Engineer: The site offers aromatic and aliphatic side chains on β-strands, with charged and polar groups close by. How does a helix cover the greasy surface without stranding those groups away from water? The target is chloroplastic outer envelope pore protein 21, from flowering plants, and the binder is a 64-residue helical miniprotein.

Target sequence: MQTSLRYGGDSKSLRIHAKEKFLLSDNKFHLQVHGELDTKTGGPSFFAAIIRSFYPELSASTGIGIQYDKHHDGPKYCLRGKKAFPISSNGLLSFNIKGRVEYDREFKKKNARAAAELTWGILNFQQDQDIQLKLGYDVSDNVVPYLKLRENNWSLTADLNGRWNIRFDL

Starting binder: DEEERLVFMLFYNLNQRVRLQMRLRRLREAGGGNEEAIRETEERIRRVEAMIAETVRQIERVQQ

Predicted complex (target, then binder):
């Protein structure tokens, strides 16, 4: 089980997030279950259960599942896709595209998002310090540039709409 | 905002503890000759853990 602490400028609450992966059918399919607790209210803030398929020869994956976010109206269905385009042979520099589509329970509303990002990893930048930088565009109704900077166990994500989030992996 | 500052400090100090724990492990695995460095690293970990505990207390007060 993977756990993390999260805090975002939008929610302004410290949250505890847990993720578990269950391997299915010879590691071709994974069930990923996410749960998140808001420490300010003591109640759940997020839940998701997603079945993912991995296609390593294509550097791609897909996912289908359900999710709940307390800042939205009820549970939603989700579809996800990712594809990586490695640039360097050591795997530290890559270009990635990803997309997702969410539907409400009645399939009346559709929310589609896509992103393109460049990912650059720097191992041992200083002793005991691994760094990863992501720069990209998040596309929905608008095209929004974003940045993610990670040092070891913590990361910062920010975009030009003034949204930000910090995370610490436990 | 005070809560945001405290949470940022918490995450920073938690990450510093991880880095110090990694350093301590390496010093112990290197074998012999590192006793002063081990003690110094252990002392820094104790100071960081004290800061974490204080920061958590301050976050709890702000959230009341």
């Amino acid at each position: 089980m993977q756990t993390s602490l999260r805090y975002g400028g939008d929610s302004k609450s410290l949250r505890i997030h847990a993720k578990e992966k269950f391997l299915l059918s010879d590691n071709k399919f994974h069930l990923q279950v996410h749960g998140e607790l808001d420490t300010k209210t003591g109640g759940p803030s997020f839940f998701a259960a997603i079945i993912r398929s991995f296609y390593p020869e294509l550097s791609a994956s897909t996912g289908i599942g359900i999710q709940y976010d307390k800042h939205h109206d009820g549970p939603k269905y989700c579809l996800r896709g990712k594809k990586a385009f490695p640039i360097s042979s050591n795997g530290l520099l890559s270009f990635n595209i990803k997309g997702r589509v969410e539907y409400d329970r009645e399939f009346k509303k559709k929310n589609a998002r896509a992103a393109a990002e460049l990912t650059w990893g720097i191992l041992n930048f200083q002793q005991d310090q691994d760094i990863q930088l992501k720069l990209g565009y998040d596309v929905s109704d608008n095209v929004v540039p974003y940045l993610k900077l990670r040092e070891n166990n913590w990361s910062l994500t920010a975009d030009l709409n003034g949204r930000w989030n910090i995370r610490f992996d436990l | 905002d005070e809560e945001e500052r405290l949470v940022f400090m918490l995450f920073y100090n938690l990450n510093q503890r991880v880095r110090l724990q990694m350093r301590l492990r390496r010093l112990r695995e290197a074998g012999g000759g590192n006793e002063e460095a081990i003690r110094e690293t252990e002392e820094r970990i104790r100071r960081v853990e004290a800061m974490i505990a204080e920061t958590v207390r301050q976050i709890e007060r702000v959230q009341q």

Analyst: Every structure and binding outcome here is computed, and none is measured. Each trial is compared with the parent, the best design up to that point.

Engineer: Does L14N, in the binder's first helix, sacrifice binding strength?

Analyst: Yes, predicted strength falls sharply. The binder's Leu14 rests against the target's Phe168, whereas the asparagine variant has no reliable placement on the target. A polar amide is probably a poor replacement for hydrocarbon beside that ring.

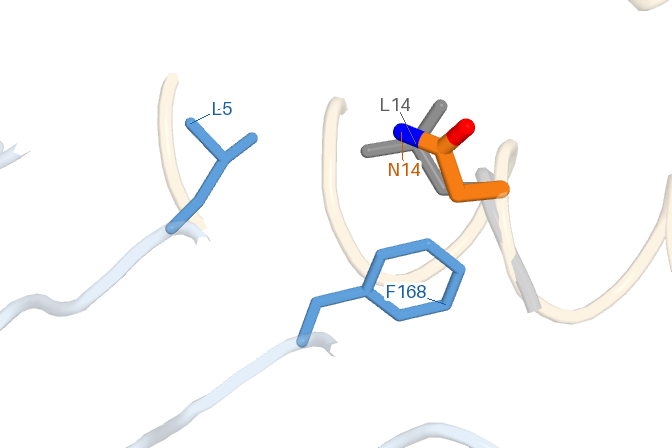
L14N beside the target's Leu5 and Phe168, with the old side chain gray, the new one orange and target residues blue. The close-ups each come from a single predicted structure, whose polar contacts are dashed; only those that persist from model to model count as bonds in the text.

Engineer: I'm deciding whether to order E4M. Does it bind better or worse than the parent?

Analyst: Better; predicted binding improves, and the change stays. Glu4, near the start of the first helix, lies against the target's Tyr7 and Trp164 and forms a salt bridge with its Lys12. Methionine gives up the bridge but keeps both rings, which plausibly prefer a flexible, uncharged neighbor. The binder's Arg26 also gains a hydrogen bond to the target's Gln127.

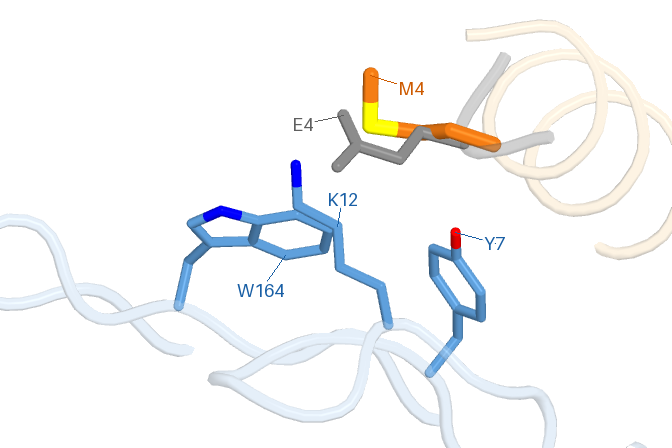
E4M with the target's Tyr7, Lys12 and Trp164.

Engineer: Does L10Q compromise recognition of the target?

Analyst: Yes, predicted recognition suffers. Leu10 in the first helix only grazes the target's Leu5, and glutamine makes no lasting contact. The binder's Glu3 also loses touch with the target's Tyr7. Even this marginal leucine may help seat the helix.

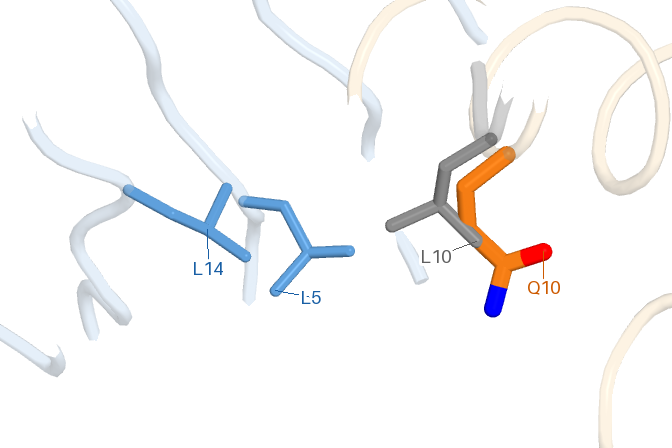
L10Q near the target's Leu5 and Leu14.

Engineer: Does R19Y enhance binding?

Analyst: Yes, it enhances predicted binding and joins the parent. Arg19, farther along the first helix, has a salt bridge with the target's Glu151. Tyrosine hydrogen-bonds to that glutamate and also lies against the target's loop residue Asp128. It may help by covering some surface while keeping a polar tip.

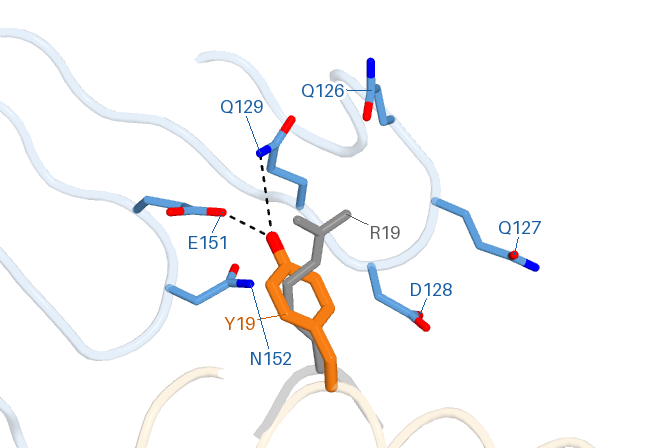
R19Y among the target's Gln127, Asp128, Glu151 and Asn152.

Engineer: Suppose someone swapped in F8V and M22N together. Would that be an upgrade?

Analyst: No, a large predicted downgrade. The binder's Phe8 sits against the target's Trp164 and Ile166, while valine hardly reaches Trp154 and Ile166. At binder position 22, methionine's contact with the target's Asp128 dwindles with asparagine. The binder's Tyr19 also loses its hydrogen bond. Both replacements are shorter, so lost coverage is a likely cause, but their shares cannot be separated.

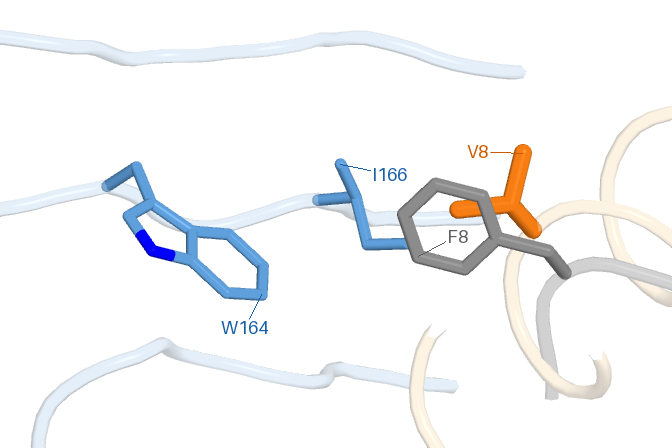
F8V with the target's Trp164 and Ile166.

Engineer: True or false: relative to the parent, N15R would favor binding.

Analyst: True, as predicted, and it is carried forward. Asn15, midway along the first helix, only brushes the target's Glu151, Trp154 and Phe168. Arginine forms a salt bridge with Glu151 and lies against Trp154, so its length and charge seem to suit an acid beside an aromatic ring. The binder's Val18 gains contact with Phe168, though its Tyr19 stops hydrogen-bonding to Glu151.

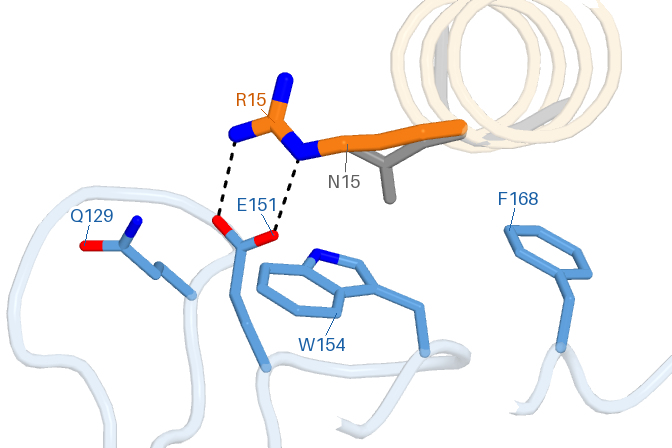
N15R with the target's Glu151, Trp154 and Phe168.

Engineer: Does R15H sacrifice binding strength?

Analyst: Yes, a great deal of predicted strength is lost. The salt bridge disappears, and histidine merely skims the target's Glu151, Trp154 and Phe168, much as asparagine does. Being shorter and mostly neutral, it apparently cannot stand in for arginine.

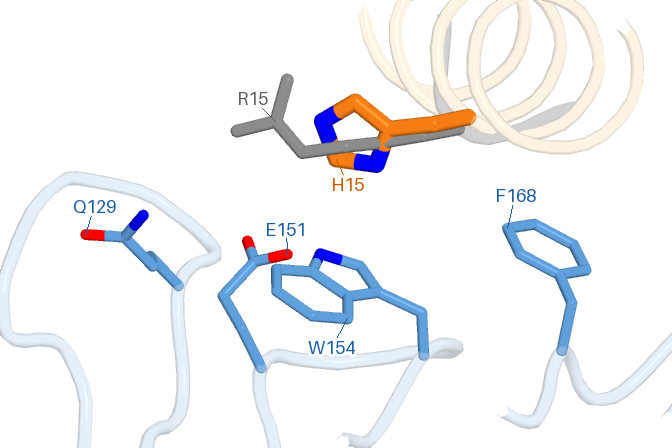
R15H with the target's Glu151, Trp154 and Phe168.

Engineer: If I order V18T, should I expect better or worse binding?

Analyst: Neither, it is predicted to be about the same, so valine stays. The binder's Val18 touches the target's Asn153 and Phe168. Threonine, similar in shape, hydrogen-bonds to Asn153 but lets go of the ring. Elsewhere, the binder's Phe11 gains the target's Leu14, while the binder's own Leu14 loses the target's Leu170. These exchanges seem to cancel.

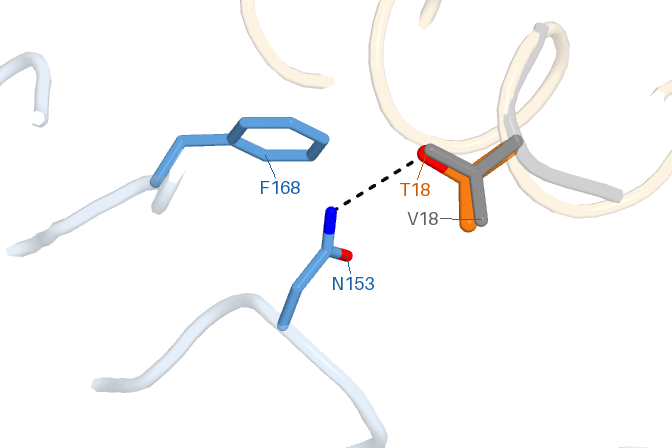
V18T with the target's Asn153 and Phe168.

Engineer: Does M4Y compromise recognition?

Analyst: Yes, modelled recognition is weaker. The binder's Met4 fits against the target's Tyr7 and Trp164, but tyrosine makes only faint contact with Tyr7. New contacts from the binder's Phe8, Phe11 and Tyr19 do not compensate. A rigid ring presumably adapts to this spot less well than a flexible chain.

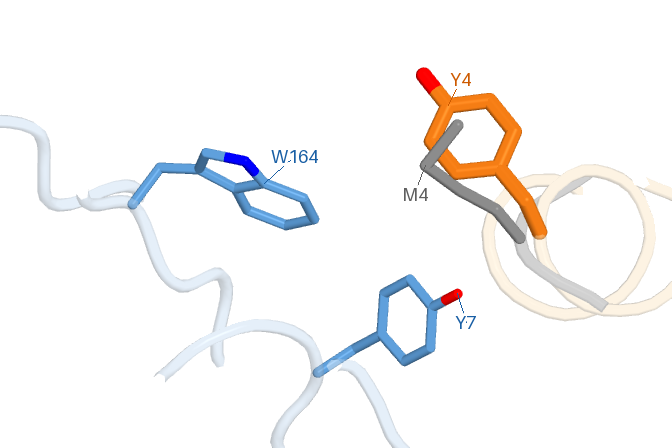
M4Y with the target's Tyr7 and Trp164.

Engineer: Does the Y19N variant enhance binding?

Analyst: No, predicted binding is essentially unaltered, and tyrosine stays. In this parent, Tyr19 only brushes the target's Gln127 and Asp128, and asparagine is just as tentative with its Asn152. With the binder's Arg15 now engaging the target's Glu151, position 19 may matter less. The earlier gain from R19Y could also owe something to removing arginine.

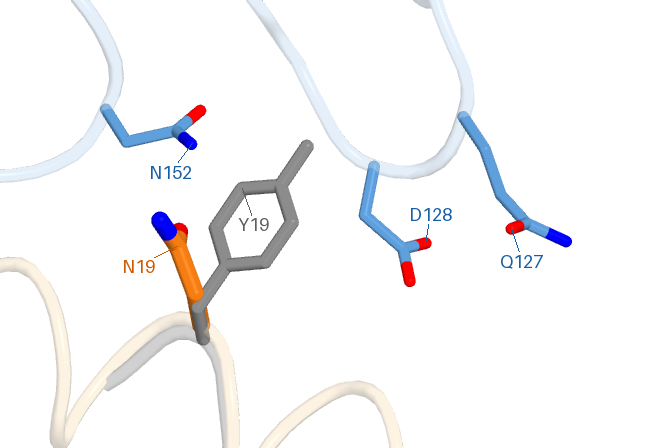
Y19N near the target's Gln127, Asp128 and Asn152.

Engineer: Would swapping in V7L be an upgrade?

Analyst: No, a severe downgrade in the prediction. The binder's Val7 nestles against the target's Tyr7 and Leu14, and with leucine no dependable binding arrangement emerges. Both are hydrophobic, so size or shape is the likely problem: the space may be too tight for leucine.

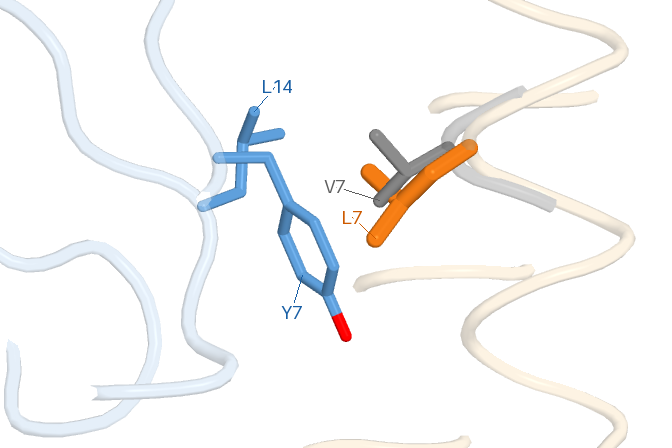
V7L, overlaid on the parent's pose, with the target's Tyr7 and Leu14.

Engineer: True or false: E3D would favor binding.

Analyst: False; it is predicted to disfavor binding. Both acids at binder position 3 form a salt bridge with the target's Lys40, so the contacts do not explain the drop. Aspartate's shorter reach or weaker helix preference might contribute.

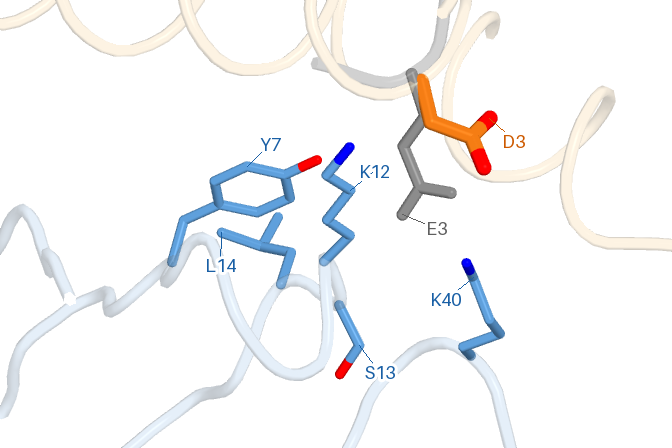
E3D with the target's Tyr7, Lys12 and Lys40.

Engineer: Does L14V sacrifice binding strength?

Analyst: Yes, the predicted loss is large. The binder's Leu14 contacts the target's Phe168 and Leu170 in this parent, and the valine variant finds no trustworthy placement. Taken with L14N, this suggests that the position needs leucine's reach and shape as well as its nonpolar character.

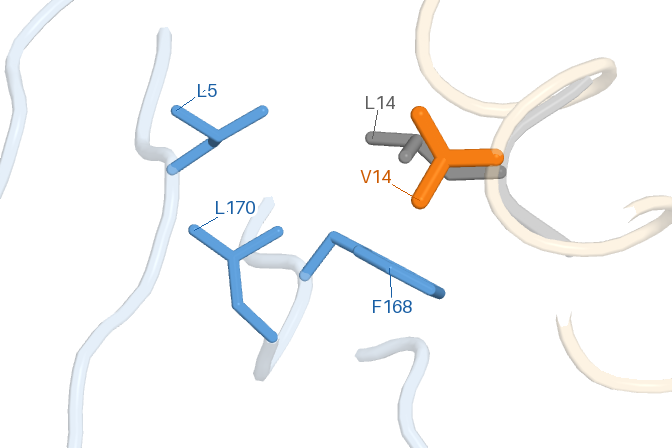
L14V with the target's Leu5, Phe168 and Leu170.

Engineer: I'm considering ordering L10Y. Is it better or worse than the parent?

Analyst: Much worse; predicted binding drops steeply. Tyrosine makes fuller contact with the target's Leu5 and Leu14, which the binder's Leu10 only grazes. Yet despite some other gains, the binder's Met4, Leu14 and Gln63 lose the target's Trp164, Leu170 and Thr39, respectively. The bulky ring may win its local contact by shifting the rest of the binder.

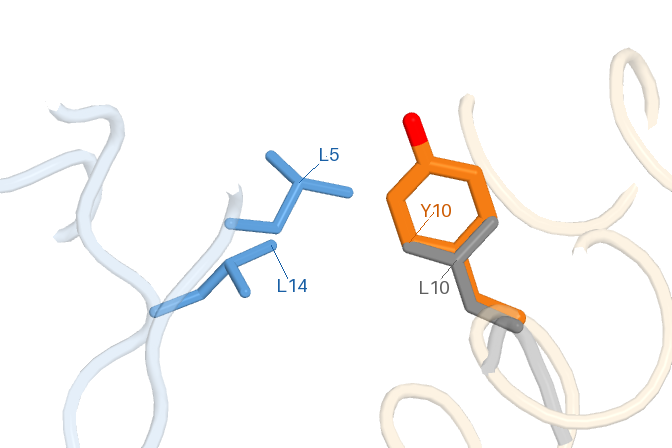
L10Y with the target's Leu5 and Leu14.

Engineer: Do V7A and I59Y together compromise recognition?

Analyst: Yes, predicted recognition declines. Alanine at binder position 7 keeps the target's Tyr7 but loses its Leu14. In the second helix, Tyr59 retains isoleucine's contact with that target leucine and adds a hydrogen bond to its backbone. The binder's Met4 and Phe11 gain neighbors, while its Leu14 loses the target's Leu170. Alanine may underfill its space, but neither change is tested alone.

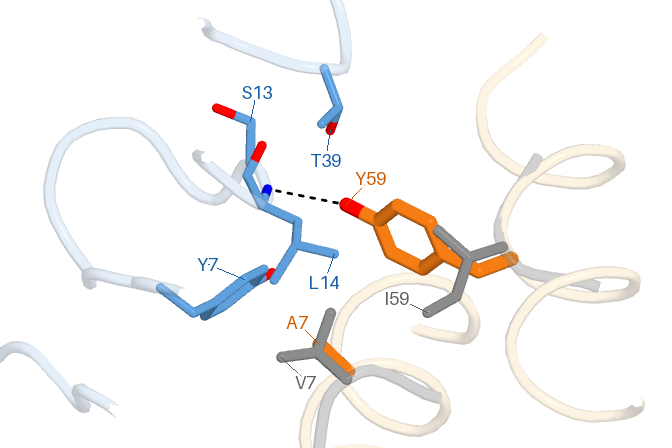
V7A and I59Y with the target's Tyr7, Ser13, Leu14 and Thr39.

Engineer: Does combining N13H and L20S enhance binding?

Analyst: Yes, it enhances predicted binding, and both are kept. Neither first-helix position makes sustained contact with the target, before or after. The binder's Tyr19 regains its hydrogen bond to the target's Glu151, which hints at an indirect effect. The contacts explain little more, and neither change can be singled out.

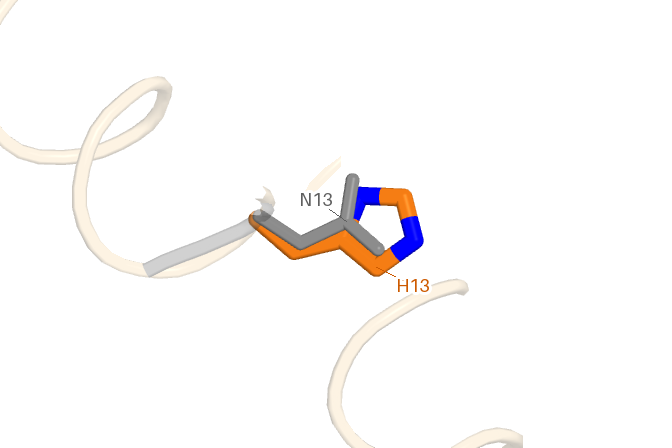
N13H, with no target residue near enough to draw.

Engineer: Suppose someone swapped in V7T and Y19P. Is that an upgrade?

Analyst: No, a major predicted downgrade. Threonine at binder position 7 keeps the target's Tyr7 but loses its Leu14. Proline at 19 forfeits tyrosine's hydrogen bond to the target's Glu151 and scarcely meets Asp128. The binder's Phe11 gains contacts, but its Leu14 loses the target's Leu170 and its Arg26 loses the hydrogen bond to Gln127. Proline could distort the helix, and threonine puts a hydroxyl in a greasy spot; either or both may be responsible.

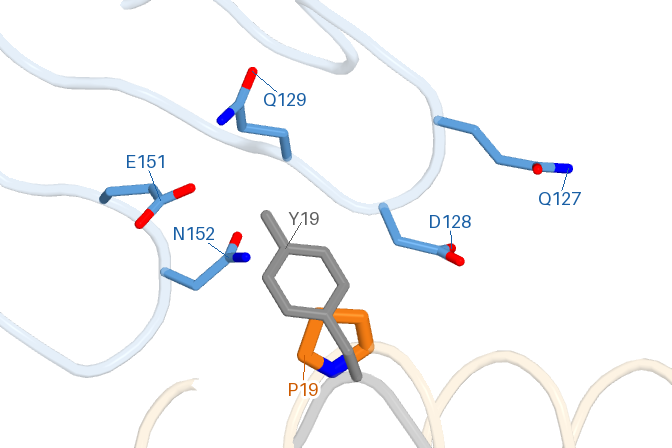
Y19P with the target's Gln127, Asp128 and Glu151.

Engineer: Which design comes out best overall?

Analyst: The one carrying E4M, N13H, N15R, R19Y and L20S. It is predicted to bind far better than the starting design, with a confidently modelled interface.

Final binder: DEEMRLVFMLFYHLRQRVYSQMRLRRLREAGGGNEEAIRETEERIRRVEAMIAETVRQIERVQQ

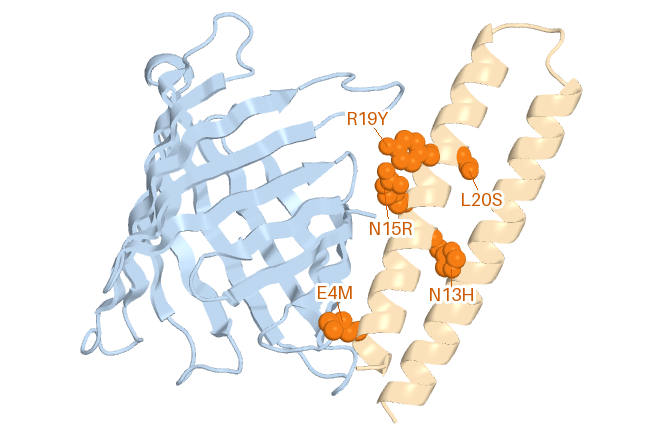
The final complex, with the target pale blue, the binder pale orange and side chains that differ from the start as orange spheres.

Engineer: So what does this target want from a binder?

Analyst: The predictions favor a closely fitted nonpolar stripe along the first helix. Flexible Met4 meets the target's Tyr7 and Trp164, compact Val7 its Tyr7 and Leu14, and aromatic Phe8 its Trp164 and Ile166. The binder's Leu14 covers the target's Phe168 and Leu170. The binder's Phe11, never varied, spans the target's Leu5 and Ile166 through Phe168.

Around that stripe, they favor long charged side chains: the binder's Arg15 for the target's Glu151 and Trp154, and Glu3 for its Lys40. The binder's Met22 and Arg26 engage the target's loop at Asp128, and Gln63 reaches its Thr39 and Lys40, though none is tested alone. Binder positions 18 and 19 are more forgiving, accepting threonine and asparagine, respectively.

They disfavor tyrosine at binder position 4, tyrosine or glutamine at 10, leucine at 7, and shorter side chains at 3, 14 and 15. Paired changes also advise caution about shrinking Phe8 or putting proline in the helix. An added contact seems worthwhile only when the rest of the interface stays seated.